Mutational analysis of a nanobody designed against a bacterial aminoglycoside N(3)-acetyltransferase

The site on this aminoglycoside N(3)-acetyltransferase posed a problem of mixed chemistry. Lysines and arginines lay among aromatic and aliphatic side chains, on a surface assembled from helices, strands and loops. A binder had to cover the nonpolar groups without leaving nearby charges and backbone groups stripped of water and unpaired. All structures and reported effects on binding came from computation, and none from experiment.

Target sequence: MRWTMEKYIPLRDLAGCLGLKEGDKVYIASDVKRLLYSCITNQDEKDLNVFIDSLQNIVGEEGLLIFPTFNYSFCKGETFDYWKTPSKMGHLTQLALSRKDFKRTKHPIHSMTVWGRERDILCEMENKTSFGMDSPFQYMKDNHVKNLFIDVPCAHSYAFVHYVEETVGVEYRFFKDFTSNYIDQWGNSSQRTYSMYARDLEKNAVHTNFDFEKEFQEIHVMRKFTMNGVDYKIIQDMGKTFPIIEKDVRYNKSRKICTYAGQED

Starting nanobody (VHH, 118 residues): QVQLVESGGGLVQAGGSLRLSCAASGSTIDDYDVGWYRQAPGKQRDFLAVIYFDGSIKYADSVKGRFTISRDNAKNTAYLQMNSLKVEDTAVYYCAAVDEFSPPSGYWGQGTQVTVSS

Structure prediction before any mutation:
């Protein structure tokens, strides 16, 4: 059922309006500032655990919830601590990370917190690079994972684009290694080296685009809607976006996802 | 979201020096890779120098030895010291800040004109 723009949807009902179903696997990128503002101004519950609980109930025990918990402090020589290093990906992701029913993936730069069926498959991965063939993004490509965007632009939040870039091997990025202290889930400390596929600023790789939304809507891979003044987008199957983005990367010099020197012609 | 404002451009004679500033607001500059670029009329924007968020620095061959990039995190500002200026250095100079973090983004300043006269 569609809500009118005039009627407030309580936090406890909000997840039920997303069009998700039992068994769904969902990667969730979010900025919840306007969502929380809406809760406050309508004198509603503002504990976002209510929202996470609702998502869990909707996708059920056969489903999967994935929240990015990226933090780049490892790249600056700081210790990654499995239990203590916070998420830099927004309030909702830090809340999910703090829950006992979620488990964190191992990569110290591009970690995720995960709940549901096949959680341990993602959390046992030992990928050195963030977006490689042995990464959680390979799983997302192959397993019909949805991407929910809460009030964030795809250009700054659809991290799956980097899986496609790494798969093709683009000219405007390069692998950069970082070695820092790593404290695992059992408290064991070691020096570990992980890689990031960094933008090459010598190639002017500054501006980021995402010129796919119209096409994704036309082929029904993406839907958009607004609830309580908050903008939502859902990519229905991340794997279906792969060949479309791959075509741009391989044969159009990535013109739909970024700018860099050497794109002309 | 970060906003960048370049300053310090102007008219200078060949052989002279200028120091450009890139003042950031809205976010701290120490979380960004910061680059300097220039664009002459009718030409593409050329890379000059970058200071990465991990502190490493790279220069374009055309300016190596003459230009020095630095940043002052306390002032939230990056700098480009330009020495031994040549007429061919005449251009609009831009700073850029690039963030692979949350959310990943890249920002350009509005530019400052440098004119080198013979």
């Amino acid at each position: 059922m569609r809500w009118t723009m005039e009627k407030y949807i309580p936090l406890r009902d909000l997840a039920g309006c997303l069009g998700l179903k039992e068994g769904d696997k969902v990667y969730i990128a979010s900025d919840v500032k306007r969502l929380l503002y809406s809760c406050i101004t309508n004198q509603d519950e503002k504990d976002l655990n209510v929202f996470i609980d609702s998502l869990q109930n909707i996708v059920g025990e056969e489903g999967l919830l994935i929240f990015p918990t990226f933090n780049y402090s490892f790249c600056k020589g700081e210790t990654f601590d499995y239990w203590k290093t916070p998420s830099k990906m927004g309030h909702l992701t830090q809340l999910a990370l703090s829950r006992k029913d979620f488990k964190r993936t191992k990569h110290p730069i591009h970690s995720m917190t995960v709940w549901g069926r096949e959680r341990d498959i993602l959390c046992e991965m030992e990928n050195k690079t963030s977006f490689g063939m042995d990464s959680p993004f390979q799983y997302m490509k192959d397993n019909h994972v949805k991407n929910l965007f809460i009030d964030v632009p795809c250009a700054h939040s659809y991290a799956f684009v980097h899986y496609v870039e790494e798969t093709v091997g683009v000219e405007y990025r390069f692998f950069k290694d970082f070695t820092s202290n790593y404290i695992d889930q059992w408290g064991n400390s070691s020096q570990r080296t992980y890689s990031m596929y960094a933008r090459d600023l010598e190639k002017n790789a500054v501006h980021t685009n995402f010129d796919f939304e119209k096409e994704f809507q036309e082929i029904h891979v993406m839907r958009k809607f607004t609830m309580n003044g908050v903008d939502y987008k859902i990519i229905q199957d991340m794997g279906k976006t792969f060949p479309i983005i791959e075509k741009d990367v391989r044969y159009n010099k990535s013109r739909k996802i970024c700018t860099y020197a050497g794109q002309e012609d | 979201q970060v906003q960048l404002v370049e300053s310090g451009g102007g008219l200078v004679q060949a052989g002279g020096s200028l120091r450009l500033s890139c003042a950031a607001s809205g976010s701290t500059i120490d979380d960004y890779d910061v680059g300097w670029y220039r664009q002459a009329p009718g030409k593409q924007r050329d890379f000059l120098a970058v200071i990465y968020f991990d502190g490493s620095i790279k220069y374009a061959d055309s300016v190596k030895g003459r230009f020095t990039i630095s940043r002052d995190n306390a002032k939230n500002t990056a700098y480009l010291q330009m020495n031994s200026l040549k007429v061919e250095d005449t251009a609009v100079y831009y700073c850029a800040a690039v963030d692979e973090f949350s959310p990943p983004s890249g920002y350009w300043g509005q530019g400052t004109q440098v004119t080198v006269s013979s």

Residues were numbered sequentially along each chain, not by an antibody scheme. In the starting model, binder D31 and D54 formed salt bridges with target K76 and K176, and binder E100 with target R173 and R199. Binder D33, F47, V50 and V98 gathered around target L201. Each variant was built from and compared with the parent sequence, meaning the best design up to that point.

(1) Our calculations indicated that D54E, S102F and P104V together favored complex formation with the target. In CDR2, E54 kept the salt bridge to target K176 and, with its extra methylene, also packed against target C75, K76 and F178. In CDR3, V104 exchanged the proline's packing on target H156 for a backbone-to-backbone hydrogen bond with target A155. Valine has an amide hydrogen that proline lacks, which may have permitted this pairing. F102, like the serine before it, only grazed the target. No mutation could be credited alone, and all three were carried forward in the new parent sequence.

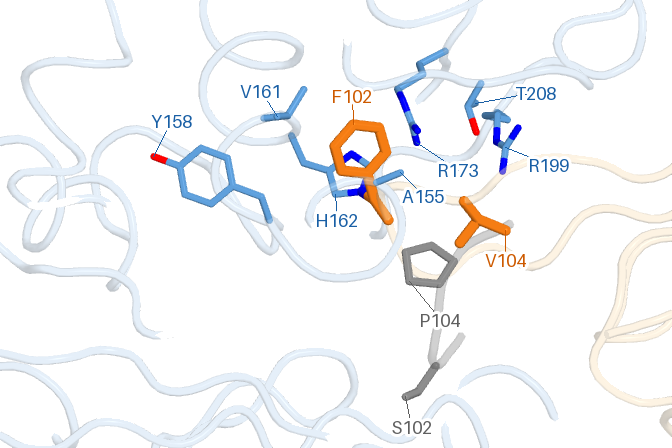
P104V and S102F near target A155, Y158, H162 and R199, with old side chains in gray, new ones in orange and target residues in blue. Here and below, any dashes link polar atoms that lie close in one sampled model; the text goes by what most predictions agree on, which may be fewer bonds.

(2) With Y52N in place, the binder was predicted to bind the target much more loosely. In the parent sequence, this CDR2 tyrosine rested against target F174, whereas the variant could not be docked with confidence. A short polar amide was presumably a poor substitute for an aromatic ring next to a phenylalanine. Y52 was retained.

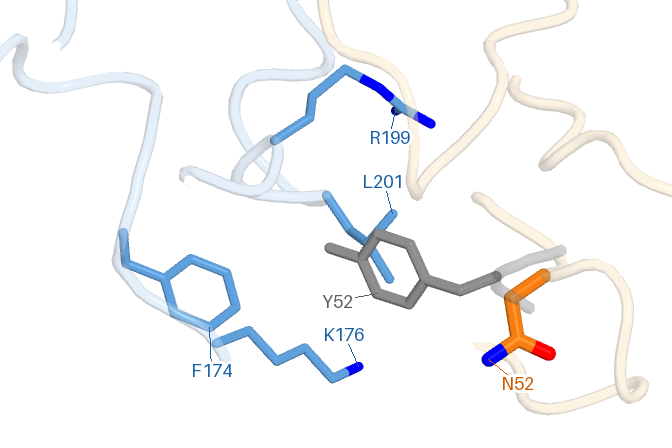
Y52N with target F174, K176, R199 and L201.

(3) For the variant combining A96Y, V98T and P103I in CDR3, predicted affinity fell relative to the parent sequence. Y96 added target L201 to the alanine's contact with V206, and I103 spread from target A155 and Y158 to V161, H207 and F210. However, T98 kept only target L201, giving up R199 and V206, and binder Y37 and W108 also lost hold of target V206. Disruption around that valine may have outweighed the new packing, although the mutations were not separated. None was kept.

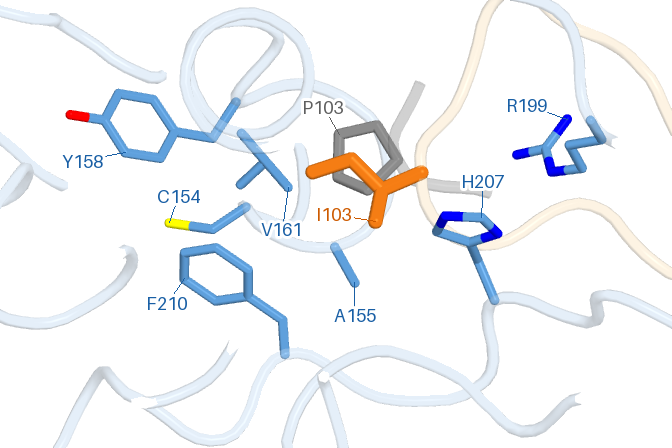
P103I among target A155, Y158, V161, H207 and F210.

(4) Under Y52L, computed affinity for the target went down sharply. The leucine lost the tyrosine's contact with target F174 and merely brushed K176. Farther away, the hydrogen bonds from binder V104 to target A155 and from binder S105 to target T208 disappeared. Taken with Y52N, this suggested that hydrophobicity alone was insufficient and that the reach or flat face of the ring mattered. The parent sequence was unchanged.

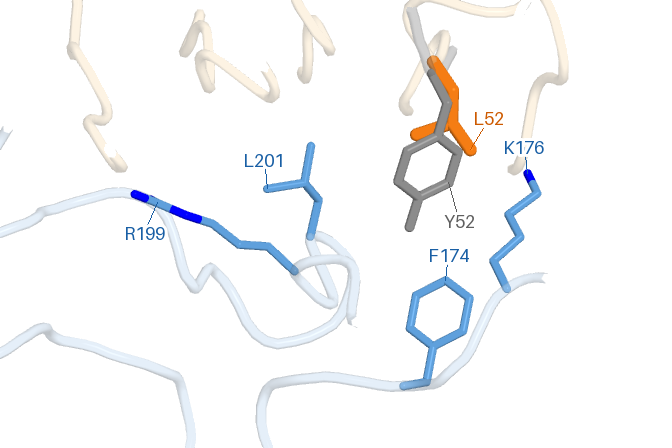
Y52L with target F174, K176, R199 and L201.

(5) Our calculations indicated that V50I disfavored complex formation. This CDR2 residue packed on target L201 as either valine or isoleucine, but the neighboring framework residue F47 lost its own contact with that leucine. The additional carbon may have crowded a cluster that was already well filled, so that a conservative mutation carried a cost. Valine was kept.

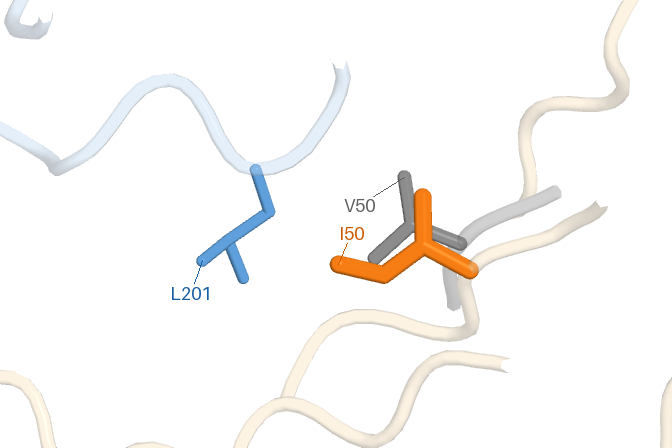
V50I beside target L201.

(6) Once E54L was introduced, the binder was expected to bind far more loosely. The CDR2 glutamate had combined packing on target C75, K76 and F178 with a salt bridge to target K176, and no reliable binding mode emerged without it. Leucine could offer nonpolar surface but no partner for the lysine's charge, a likely reason for the loss. E54 stayed.

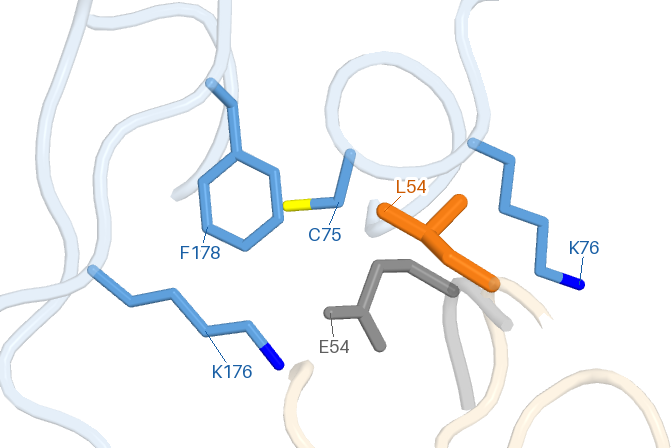
E54L with target C75, K76, K176 and F178.

(7) For the Y52L, E54L and F101Q variant, modelled affinity dropped far below that of the parent sequence. The binder shifted on the target. L52 moved from target F174 to L201, and L54 kept the glutamate's packing but had no salt bridge. In CDR3, Q101 gave up the phenylalanine's contact with target F70 and made backbone hydrogen bonds to target Y72 and H162, while framework Y37 lost its contacts with target L201 and N204. Because each leucine had been strongly unfavorable alone, little could be inferred about the glutamine. The variant was discarded.

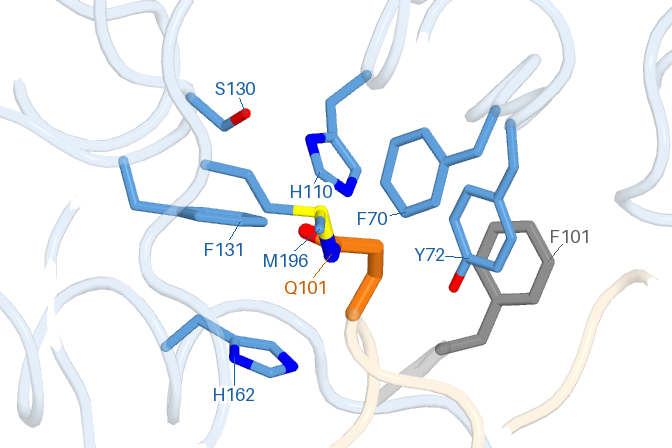
F101Q with target F70, Y72, H110, H162 and M196.

(8) Under V98P, predicted affinity went down steeply. The valine, near the start of CDR3, had packed against target R199, L201 and V206, and the proline variant gave no trustworthy model of the complex. Proline restricts the backbone and removes an amide hydrogen, so it may have distorted the base of the loop as well as sacrificing the branched side chain. V98 was retained.

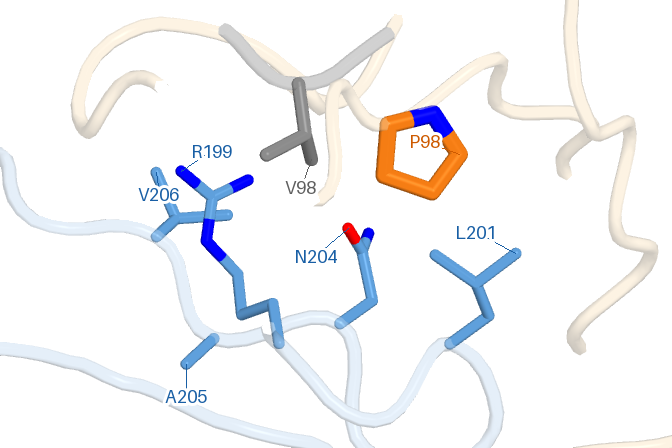
V98P with target R199, L201, N204 and V206.

(9) Our calculations indicated that D33G strongly disfavored complex formation. The CDR1 aspartate had packed on target L201, which the glycine scarcely reached, and the binder settled in a different position. Binder E100 acquired a salt bridge to target K176, but binder Y37 lost target V206 and binder R45 lost its backbone hydrogen bond to target N204. The aspartate may have helped to seat the binder through its bulk or by limiting backbone flexibility, and it remained in the parent sequence.

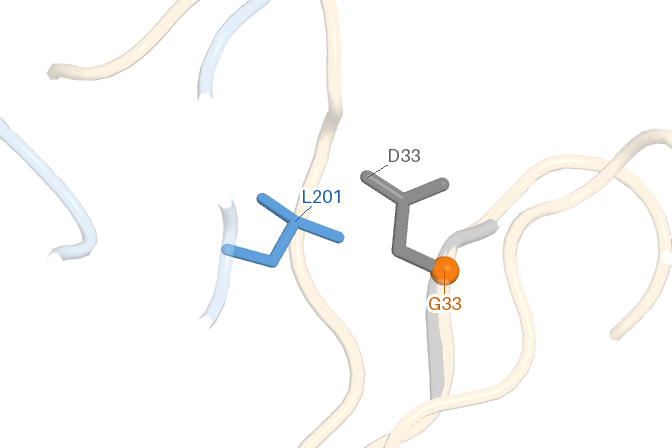
D33G beside target L201, with the old binder laid onto the new pose.

(10) With E54D, E100D and F102E combined, the binder was predicted to bind more loosely. D54 kept the salt bridge to target K176 and the contact with F178, but no longer reached C75 or K76. In CDR3, D100 formed salt bridges with target R173 and R199 that E100 lacked in the parent sequence, and E102 packed on target H156 and made a backbone hydrogen bond to R199. These gains left the result poorly explained by contacts, although reduced packing at position 54 or the cost of desolvating another carboxylate may have contributed. The mutations were not adopted.

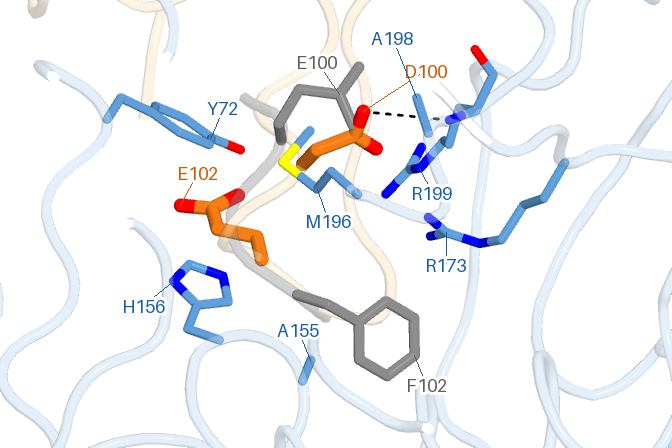
E100D and F102E with target Y72, H156, R173, M196 and R199.

(11) For the variant carrying D31L, V50K and F101M, computed affinity fell markedly. No dependable pose was obtained, so only the old contacts could be interpreted. D31L removed a CDR1 salt bridge to target K76, V50K placed a charge against the nonpolar target L201, and F101M removed a ring that had lain on target F70 and Y72. Any of these could have contributed, and all were dropped.

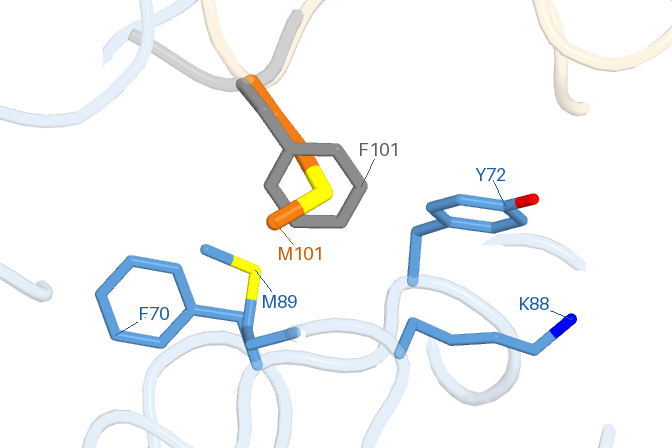
F101M near target F70, Y72, K88 and M89, with the variant laid onto the pose of the parent sequence.

(12) Under D99H, expected affinity for the target went down. The CDR3 aspartate had only skimmed target R199, whereas the histidine variant made a backbone hydrogen bond to it. Binder F101 and F102 also gained backbone hydrogen bonds, while binder S105 lost its bond to target T208. The contacts did not readily account for the decline, but removing a negative charge near an arginine may have weakened longer-range attraction. D99 was kept.

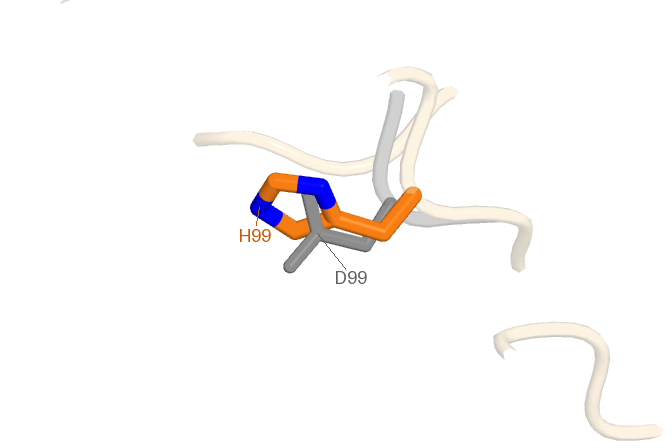
D99H, with no target residue close enough to be drawn.

(13) Our calculations indicated that E54S, S56R and D99N jointly disfavored complex formation. S54 made no stable contact, forfeiting the glutamate's packing and its salt bridge to target K176. R56 stayed at the fringe of that lysine, as the serine had, and N99 made a backbone hydrogen bond to target R199. Binder F53 also lost target Y72 and M196. Removing two acids and adding a base plausibly suited this basic surface poorly, though the individual effects were unresolved. The parent sequence was retained.

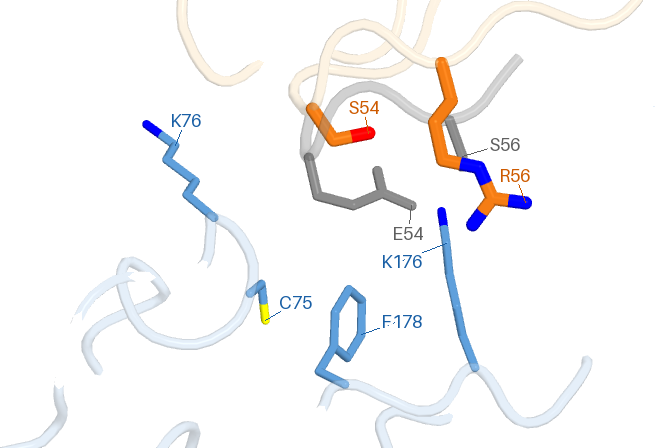
E54S and S56R with target C75, K76, K176 and F178.

(14) Once F53Q, V98W and F101W were introduced, the binder was predicted to bind much more loosely. The complex could not be modelled with confidence. F53Q removed a CDR2 ring that had packed on target Y72, C75, K76 and M196. V98W put a bulky indole where valine had fitted among target R199, L201 and V206, and F101W enlarged the ring beside target F70 and Y72. Lost packing and crowding were both plausible causes, and none of the mutations was carried forward.

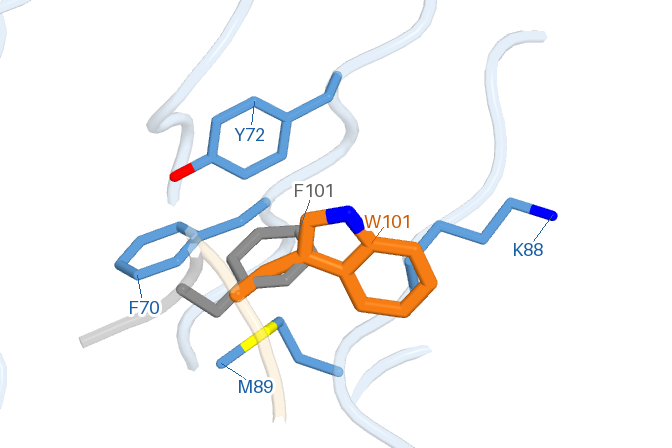
F101W with target F70, Y72, K88 and M89.

(15) For the F101R variant, predicted affinity rose relative to the parent sequence. The CDR3 arginine continued to pack on target Y72 but no longer touched F70. Elsewhere, binder D30 gained a salt bridge to target K76 and binder S56 a hydrogen bond to target K176, while binder P103 lost target Y158. Arginine can lie against an aromatic ring while keeping its charge partly solvated, which may have suited this position, though the benefit could also have been indirect. This variant became the parent sequence.

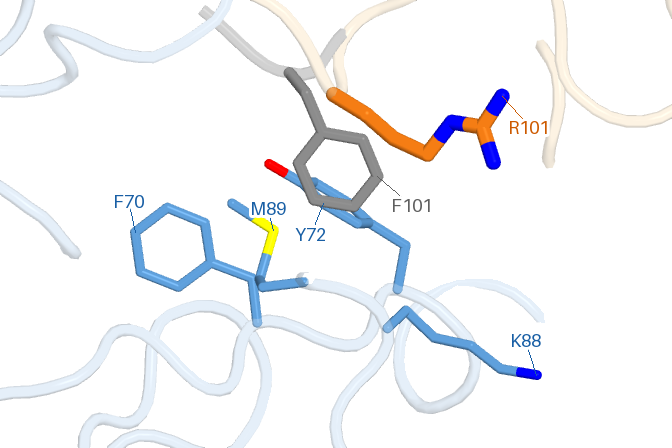
F101R with target F70, Y72, K88 and M89.

(16) Under D33A, E100F and S105R, modelled affinity went down substantially. A33, like the earlier glycine, hardly reached target L201. In CDR3, F100 kept target M196 and made a backbone hydrogen bond to Y72, but lost the glutamate's packing on A198 and its hydrogen bond to the R199 backbone. R105 packed on target H156 in place of the serine's hydrogen bonds to R199 and T208. Each mutation removed an interaction, so the decline could not be assigned to one, and the parent sequence stood.

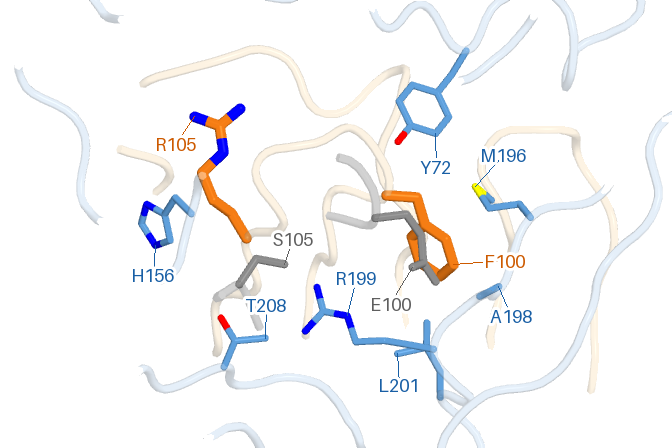
E100F and S105R with target Y72, H156, M196, R199 and T208.

The best design overall was variant 15, which differed from the start by D54E, F101R, S102F and P104V. Its interface was modelled with confidence, and it was predicted to bind far better than the starting nanobody.

Final sequence: QVQLVESGGGLVQAGGSLRLSCAASGSTIDDYDVGWYRQAPGKQRDFLAVIYFEGSIKYADSVKGRFTISRDNAKNTAYLQMNSLKVEDTAVYYCAAVDERFPVSGYWGQGTQVTVSS

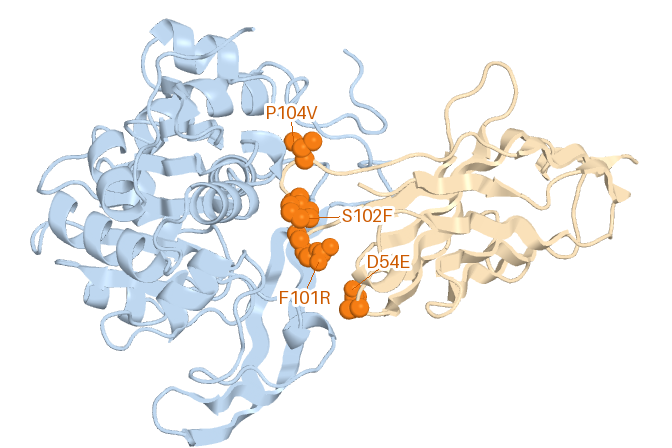
The final complex, with the target in pale blue, the binder in pale orange and the side chains that differ from the start as orange spheres.

The predictions favored a binder that met target K76 and K176 with acids, supplied by D30, D31 and E54, the last being long enough to pack as well as pair. They favored an aromatic ring at binder position 52 against target F174, and the best design also kept F53 on the patch around target C75 and M196. Target L201 and V206 were best served by a snug cluster of binder D33, V50 and V98, supported by framework Y37, F47 and W108. In CDR3, the preferred arrangement kept D99, placed arginine at 101 against target Y72, and used E100, V104 and S105 for hydrogen bonds to target R199, A155 and T208, although the last three positions were changed only in combinations.

The calculations argued against replacing the acid at 54 with leucine, losing the ring at 52, enlarging V50, trimming the side chain at 33 and putting proline at 98. New salt bridges or hydrogen bonds were not enough by themselves, since several variants that gained them were still predicted to bind more weakly.